Engineer: The target is a DUF3107 domain-containing protein from Actinomycetes: MEVKIGIADSNRELVFKTGMSPEDVRSRVETALTADSKAVLELEDEKGRSFLVSTDKVAYVEIGETVRRPVGFLS

The starting design is an 86-residue minibinder: SNPNALVNVSFPLINGGGRVYGVVILKVPKRAIRRLRRLFRRMEEEGLSREEQRRILREVIRVLREARFTEPVVYRRLEEIIEELQ

Folding the sequences together gives this model.
Amino acid sequence: MEVKIGIADSNRELVFKTGMSPEDVRSRVETALTADSKAVLELEDEKGRSFLVSTDKVAYVEIGETVRRPVGFLS
Amino acid sequence: SNPNALVNVSFPLINGGGRVYGVVILKVPKRAIRRLRRLFRRMEEEGLSREEQRRILREVIRVLREARFTEPVVYRRLEEIIEELQ
Repeated sequence: MEVKIGIADSNRELVFKTGMSPEDVRSRVETALTADSKAVLELEDEKGRSFLVSTDKVAYVEIGETVRRPVGFLS
Repeated sequence: SNPNALVNVSFPLINGGGRVYGVVILKVPKRAIRRLRRLFRRMEEEGLSREEQRRILREVIRVLREARFTEPVVYRRLEEIIEELQ
């Protein structure tokens, strides 16, 4: 899967491939972004390298996944 | 109760065959959330044409601008997605 992280207050985007499942990436992102305190989003690429981004600096996360049917954002 | 608070909202990325190939999670102003959620639920409708998707995303940009959202990288990515849908 490919992950893109848009960096707040900039036009910069971090792009990397991960071996994590789309569900695991989404869960980690949503947990970090909903934390009440200042947090750090940490994701790993396929080579085991870590990307650490302060949640204050995350404007968006895009997760590139392939599914056979429309993904409903069920809650 | 912070009116400048940011909340998460997400929408699918759908190719020309109607297959969902990704998802975007945005941090957006709380004051825009109801309008944005309505627009993003329209993005999930089956049979949505590329033109309709572009129209919805342009309205997303309008809603964000009316909410005084100032994240250049978000606007840039939204414009890129609109271009990819042409």

How does it sit?

Analyst: The structures and binding outcomes here are all computed estimates, and none has been measured. The binder's second strand pairs with a target strand, its Y21, V23, I25 and K27 making backbone hydrogen bonds to the target's E65, I63, V61 and A59. Its first strand meets the target helix carrying R26 and L33, and its third helix lies against the target's G6, A59, Y60 and E62.

Engineer: Take S to W at position 10, where the first-strand serine hydrogen-bonds to the target's R26. Does that outperform the starting design?

Analyst: No, it is predicted to underperform. Tryptophan rests against the target's R26 and I63, but the hydrogen bond goes and the pose shifts. The ring may be too bulky here.

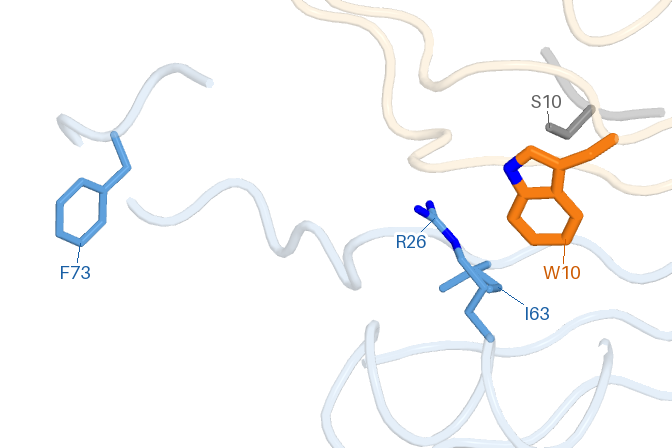
S to W at position 10 near the target's R26, I63 and F73, with the old side chain gray, the new one orange and target residues blue. Only one of the repeated predictions is pictured each time, with dashes for its possible hydrogen bonds; the text follows the consensus of the predictions, so the two can differ.

Engineer: In the third helix, V73 touches the target's G6, N11 and Y60 and shares a backbone hydrogen bond with its S10. Is binding impaired by V to M at position 73?

Analyst: Yes, the prediction is weaker binding. Methionine touches all four residues but loses the backbone bond. Its extra length may hold the chains slightly apart.

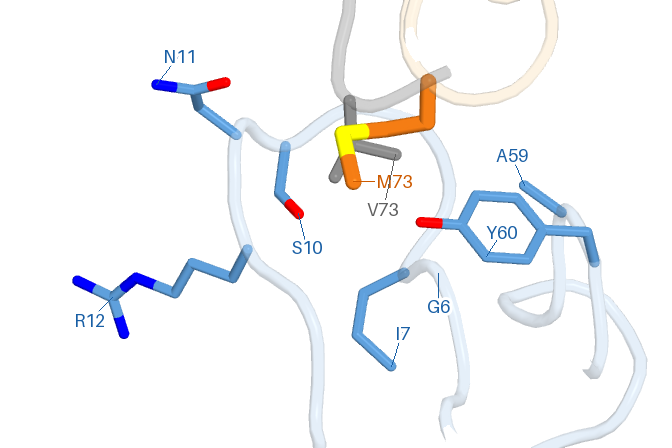
V to M at position 73, near the target's G6, S10, N11 and Y60.

Engineer: The first strand's L13 leans on the target's E62. L to D at position 13: keep or toss?

Analyst: Toss; predicted binding worsens sharply. Aspartate finds no steady partner, and the binder's Y21 loses its backbone bond to the target's E65. Repulsion from the acidic E62 is a plausible cause.

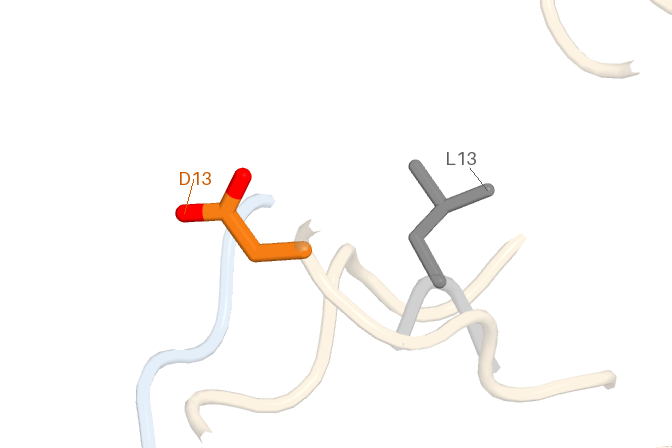
L to D at position 13, with the old binder laid onto the new pose and no target residue near enough to draw.

Engineer: The binder's I25 touches the target's V29 while pairing with its V61. Does I to V at position 25 lose affinity?

Analyst: Yes, predicted affinity falls. The backbone bond survives, but the contact with the target's V29 does not. One carbon shorter, valine apparently cannot reach the helix.

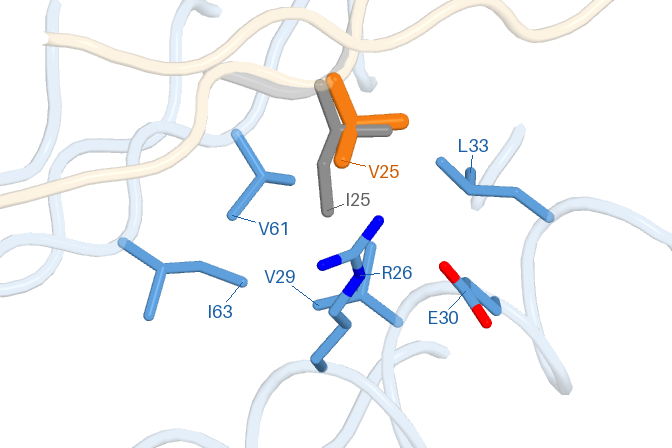
I to V at position 25, near the target's V29, L33, V61 and I63.

Engineer: On the second strand, G22 only grazes the target's I63 and G64. Does G to A at position 22 outperform the starting design?

Analyst: Yes, it is predicted to, and it becomes the working design, the base for further mutations. Alanine just brushes the same residues and the target's E62, so contacts don't explain the gain. Replacing a flexible glycine may steady the strand.

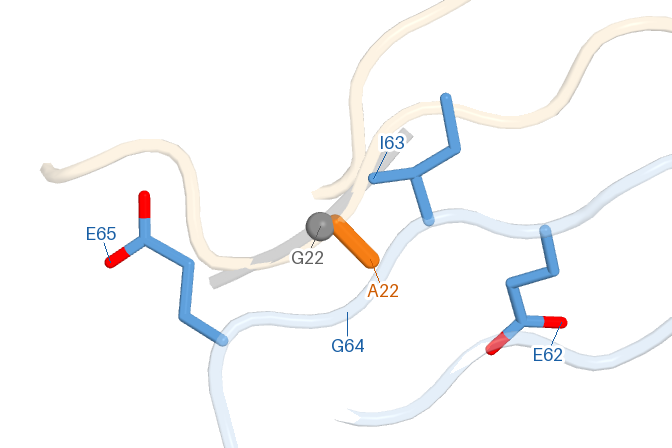
G to A at position 22, beside the target's E62, I63, G64 and E65.

Engineer: With that alanine only brushing the target's E62, I63 and G64, is binding impaired by A to Y at position 22?

Analyst: Yes, badly, in the prediction. Tyrosine presses against the target's E62, yet the design is much poorer. There is probably little room for a ring beside the paired strands.

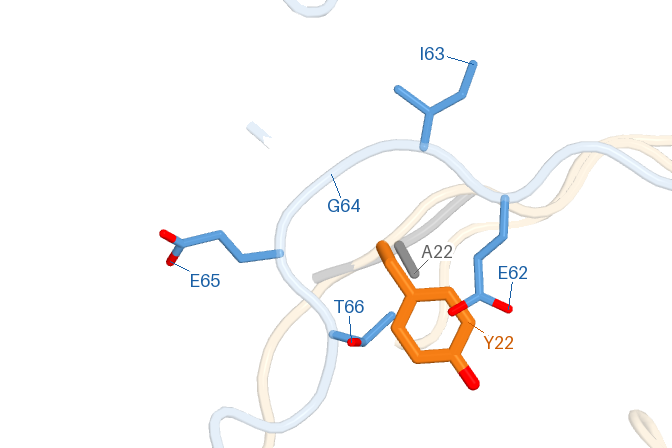
A to Y at position 22, beside the target's E62 through T66.

Engineer: The third helix's V74 sits against the target's A59. V to S at position 74: keep or toss?

Analyst: Toss; modelled binding worsens. Serine only skims the target's A59 and Y60. A small polar group likely covers this hydrophobic spot less well than valine.

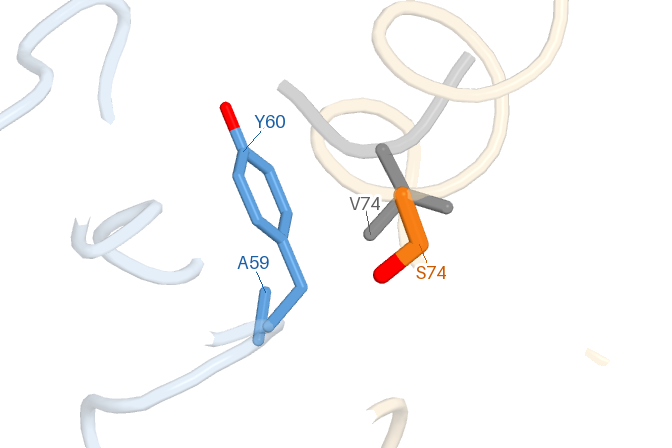
V to S at position 74, near the target's A59 and Y60.

Engineer: Back to the binder's I25, against the target's V29 and paired with its V61. Does I to L at position 25 lose affinity?

Analyst: Yes, a large loss is predicted. Leucine touches the target's L33 instead of V29, and the backbone bond to V61 disappears. The two isomers branch at different carbons, so shape seems to matter as well as hydrophobicity.

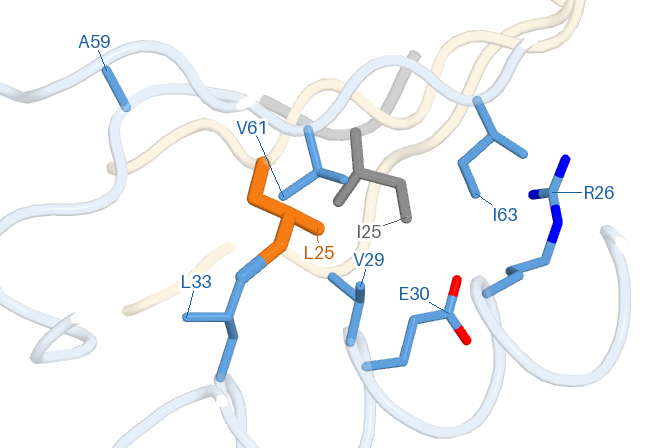
I to L at position 25, near the target's V29, L33, V61 and I63.

Engineer: The third helix's R77 lies on the target's Y60 and forms a salt bridge with its E62, though the positive K4 is close. Does R to L at position 77 outperform the working design?

Analyst: No, it is expected to underperform. Leucine keeps the contact with the target's Y60 but cannot form the salt bridge. That attraction seems worth more than relief from the nearby like charge.

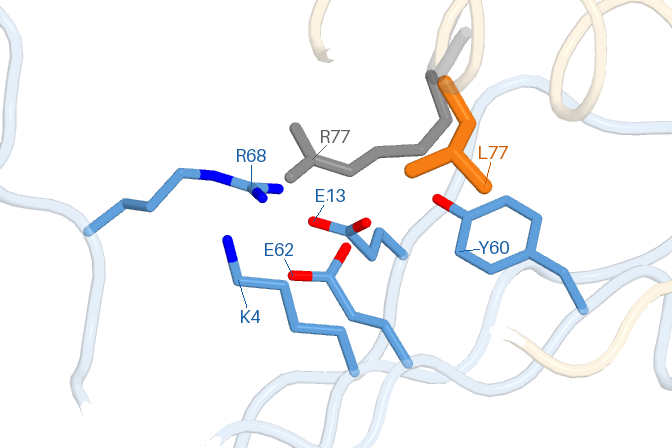
R to L at position 77, near the target's K4, Y60 and E62.

Engineer: The first strand's N8 touches the target's L33 and hydrogen-bonds to its backbone. Is binding impaired by N to P at position 8?

Analyst: Not at all; predicted binding is enhanced, and the proline joins the working design. It gives up the hydrogen bond but nestles against the target's L33 and T34, while the binder's K27 gains a hydrogen bond to the backbone of the target's V58. A rigid, nonpolar ring may suit this helix surface better.

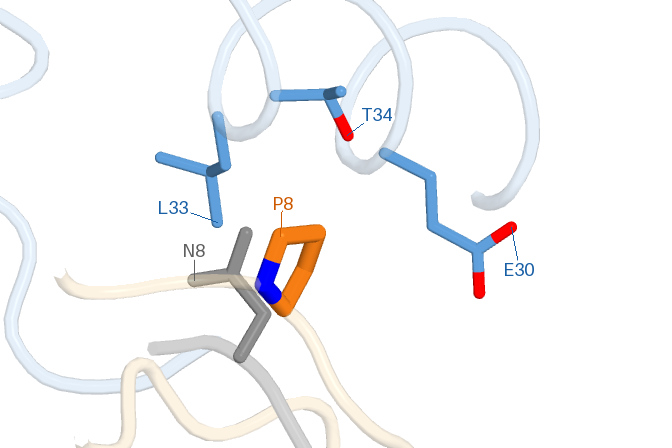
N to P at position 8, near the target's E30, L33 and T34.

Engineer: The binder's R77 still lies on the target's Y60 and pairs with its E62. R to S at position 77: keep or toss?

Analyst: Toss; computed binding is far worse. Serine still touches the target's Y60, but as with leucine the salt bridge is gone. Being smaller, it probably covers less of that ring too.

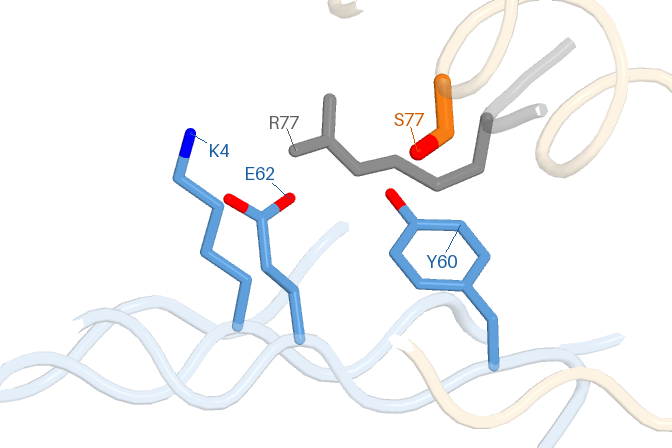
R to S at position 77, near the target's K4, Y60 and E62.

Engineer: The binder's I25 now touches the target's R26 as well as V29, and still pairs with V61. Does I to Y at position 25 lose affinity?

Analyst: No, it gains predicted affinity and becomes the working design. The pose shifts, and tyrosine contacts the target's V29, E30, L33, I63 and F73, hydrogen-bonding to E30 and keeping the backbone bond to V61. The ring appears to fill a hydrophobic pocket with a polar partner at its rim, outweighing the loss of the bond between the binder's S10 and the target's R26.

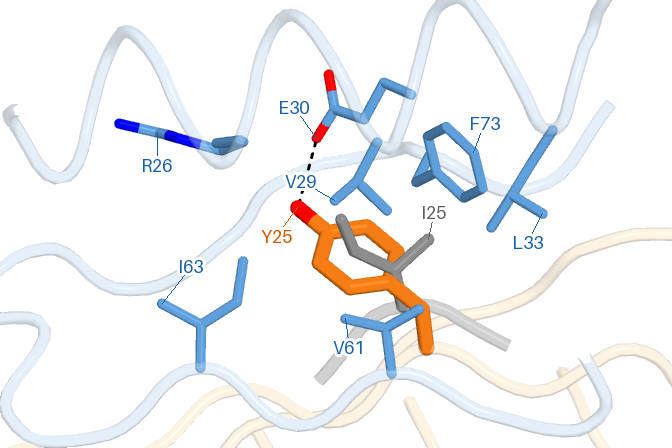
I to Y at position 25, among the target's V29, E30, L33, I63 and F73.

Engineer: In this pose the binder's A22 lightly touches the target's E62 through E65. Does A to M at position 22 outperform the working design?

Analyst: No, it is predicted to fall far short. Methionine meets the target's E62, as tyrosine does here, and the binder's K27 loses its bond to the target's V58. Even a flexible side chain seems too large for this space.

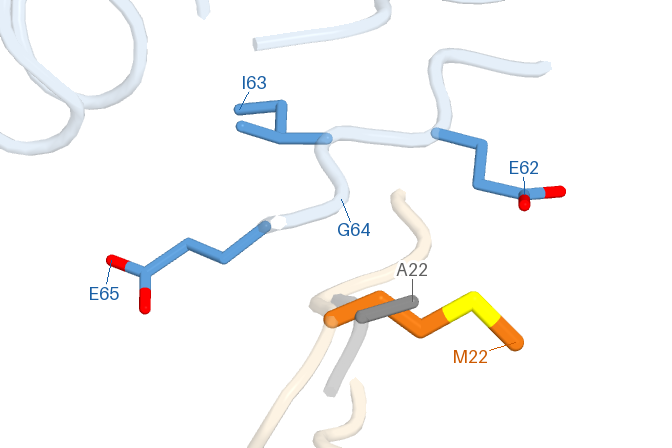
A to M at position 22, beside the target's E62, I63, G64 and E65.

Engineer: The binder's E46, in a loop, grazes the target's R69. Is binding impaired by E to Y at position 46?

Analyst: No, predicted binding is preserved. Tyrosine makes no lasting contact, suggesting this position lies outside the main interface. The working design keeps its glutamate.

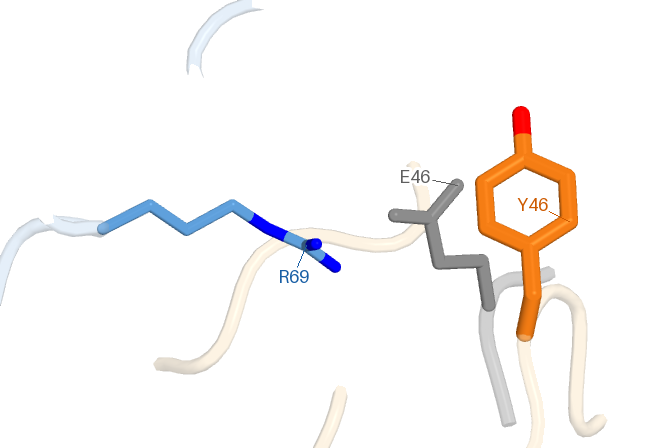
E to Y at position 46, with the target's R69.

Engineer: In the first helix, I33 is only just in touch with the target's L74. I to L at position 33: keep or toss?

Analyst: Either; modelled binding is about the same, so isoleucine stays. Leucine has no steady target contact, and there was probably little to lose.

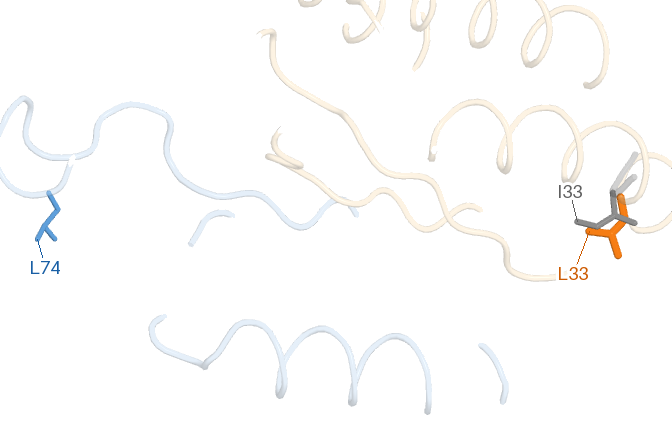
I to L at position 33, with the target's L74.

Engineer: On the second strand, V24 rests against the target's E62. Does V to A at position 24 lose affinity?

Analyst: Yes, predicted affinity drops steeply. Alanine still touches the target's E62, so the contacts don't account for it. Valine favors strand structure more than alanine does, and may help hold the pairing edge in shape.

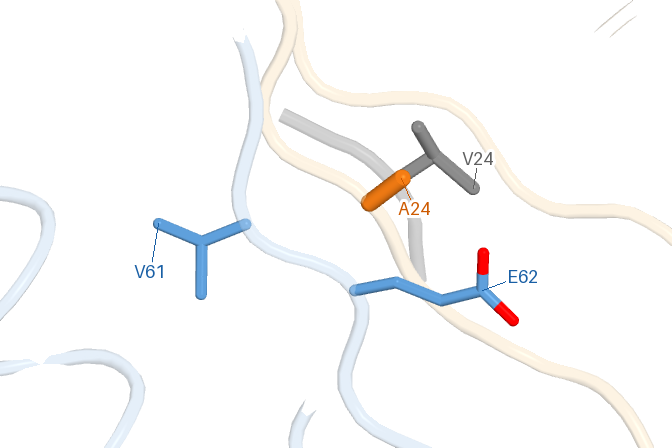
V to A at position 24, beside the target's V61 and E62.

Engineer: The binder's Y25 contacts the target's V29, E30, L33, I63 and F73, with hydrogen bonds to E30 and the V61 backbone. Does Y to L at position 25 outperform the working design?

Analyst: No, it underperforms by a wide predicted margin. The pose shifts. Leucine touches the target's V29, E30, V61 and I63 and keeps the backbone bond, but loses L33, F73 and the hydrogen bond to E30. The binder's K27 also unpairs from the target's A59. Tyrosine's reach and hydroxyl both plausibly contribute.

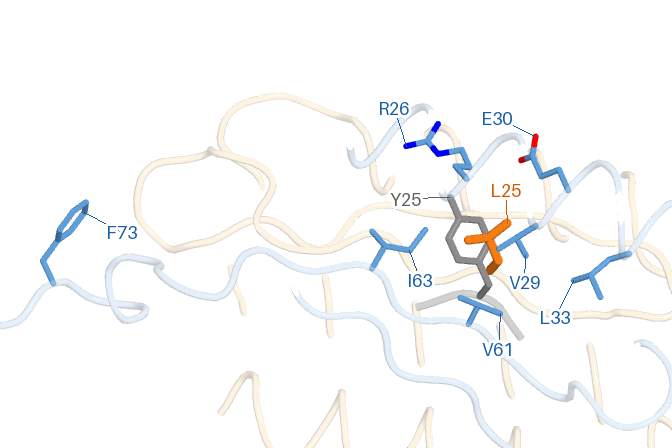
Y to L at position 25, among the target's V29, E30, L33, I63 and F73.

Engineer: Again, the binder's E46 has only a glancing contact with the target's R69. Is binding impaired by E to W at position 46?

Analyst: No, it is expected to hold about level. Like tyrosine, tryptophan finds no stable partner, so its extra surface apparently goes unused. Glutamate stays.

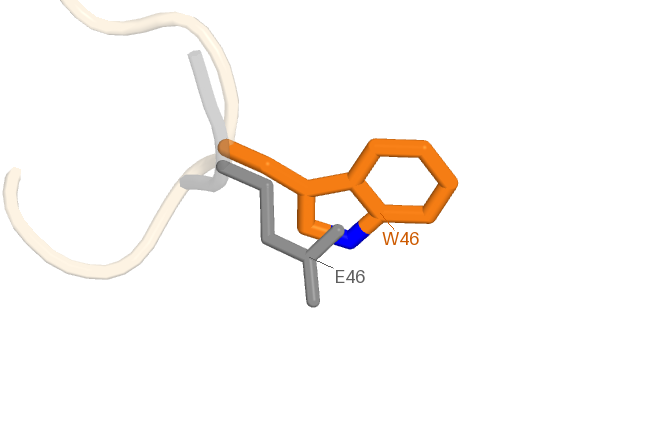
E to W at position 46, with the old binder laid onto the new pose and no target residue near enough to draw.

Engineer: The first helix's E44 brushes the target's R69 and P70. E to P at position 44: keep or toss?

Analyst: Either; predicted binding is essentially unchanged, and the mutation is not carried forward. Proline has no steady contact with the target. It can disrupt a helix, but this position seems too peripheral to affect the interface much.

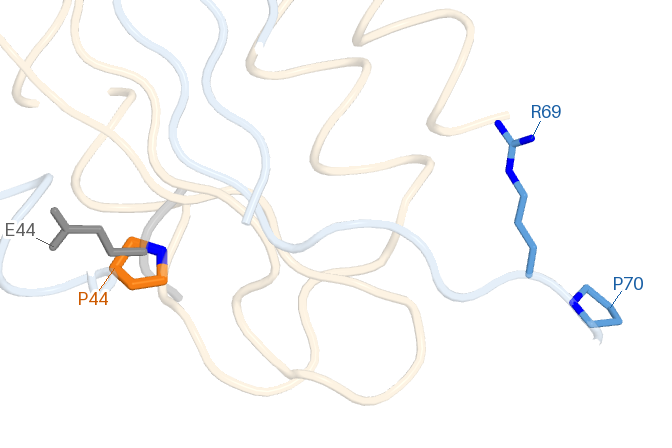
E to P at position 44, with the target's R69 and P70.

Engineer: Which design comes out best overall?

Analyst: The one combining G to A at position 22, N to P at position 8 and I to Y at position 25. It is predicted to bind far better than the start, with a confidently modelled interface. Its sequence is: SNPNALVPVSFPLINGGGRVYAVVYLKVPKRAIRRLRRLFRRMEEEGLSREEQRRILREVIRVLREARFTEPVVYRRLEEIIEELQ

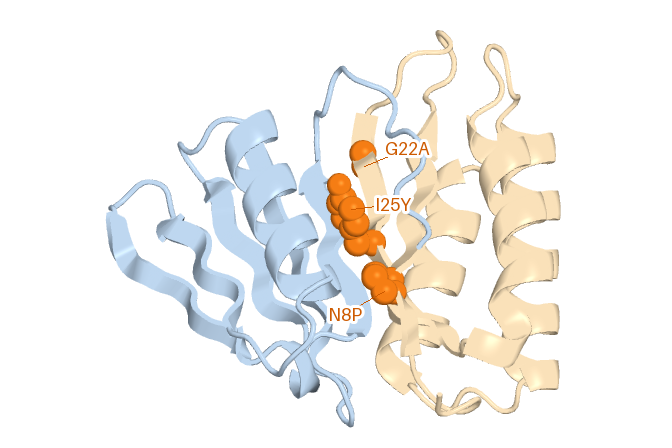
The whole final complex, with the target pale blue, the binder pale orange and the side chains that differ from the start as orange spheres.

Engineer: So what does this target want from a binder?

Analyst: The predictions favor a strand paired along the target's A59 to E65, with tyrosine at binder position 25 reaching the target's V29, L33, I63 and F73 and hydrogen-bonding to its E30. On that strand they prefer alanine at 22 and valine at 24, and on the first strand proline at 8, against the target's L33. In the third helix they favor compact valines at 73 and 74, and arginine at 77 to cover the target's Y60 and pair with its E62.

They disfavor bulky side chains at binder positions 10 and 22, aspartate at 13, alanine at 24, leucine or valine at 25, methionine at 73, serine at 74, and giving up the salt bridge at 77. The mutations tried at binder positions 33, 44 and 46 make little predicted difference.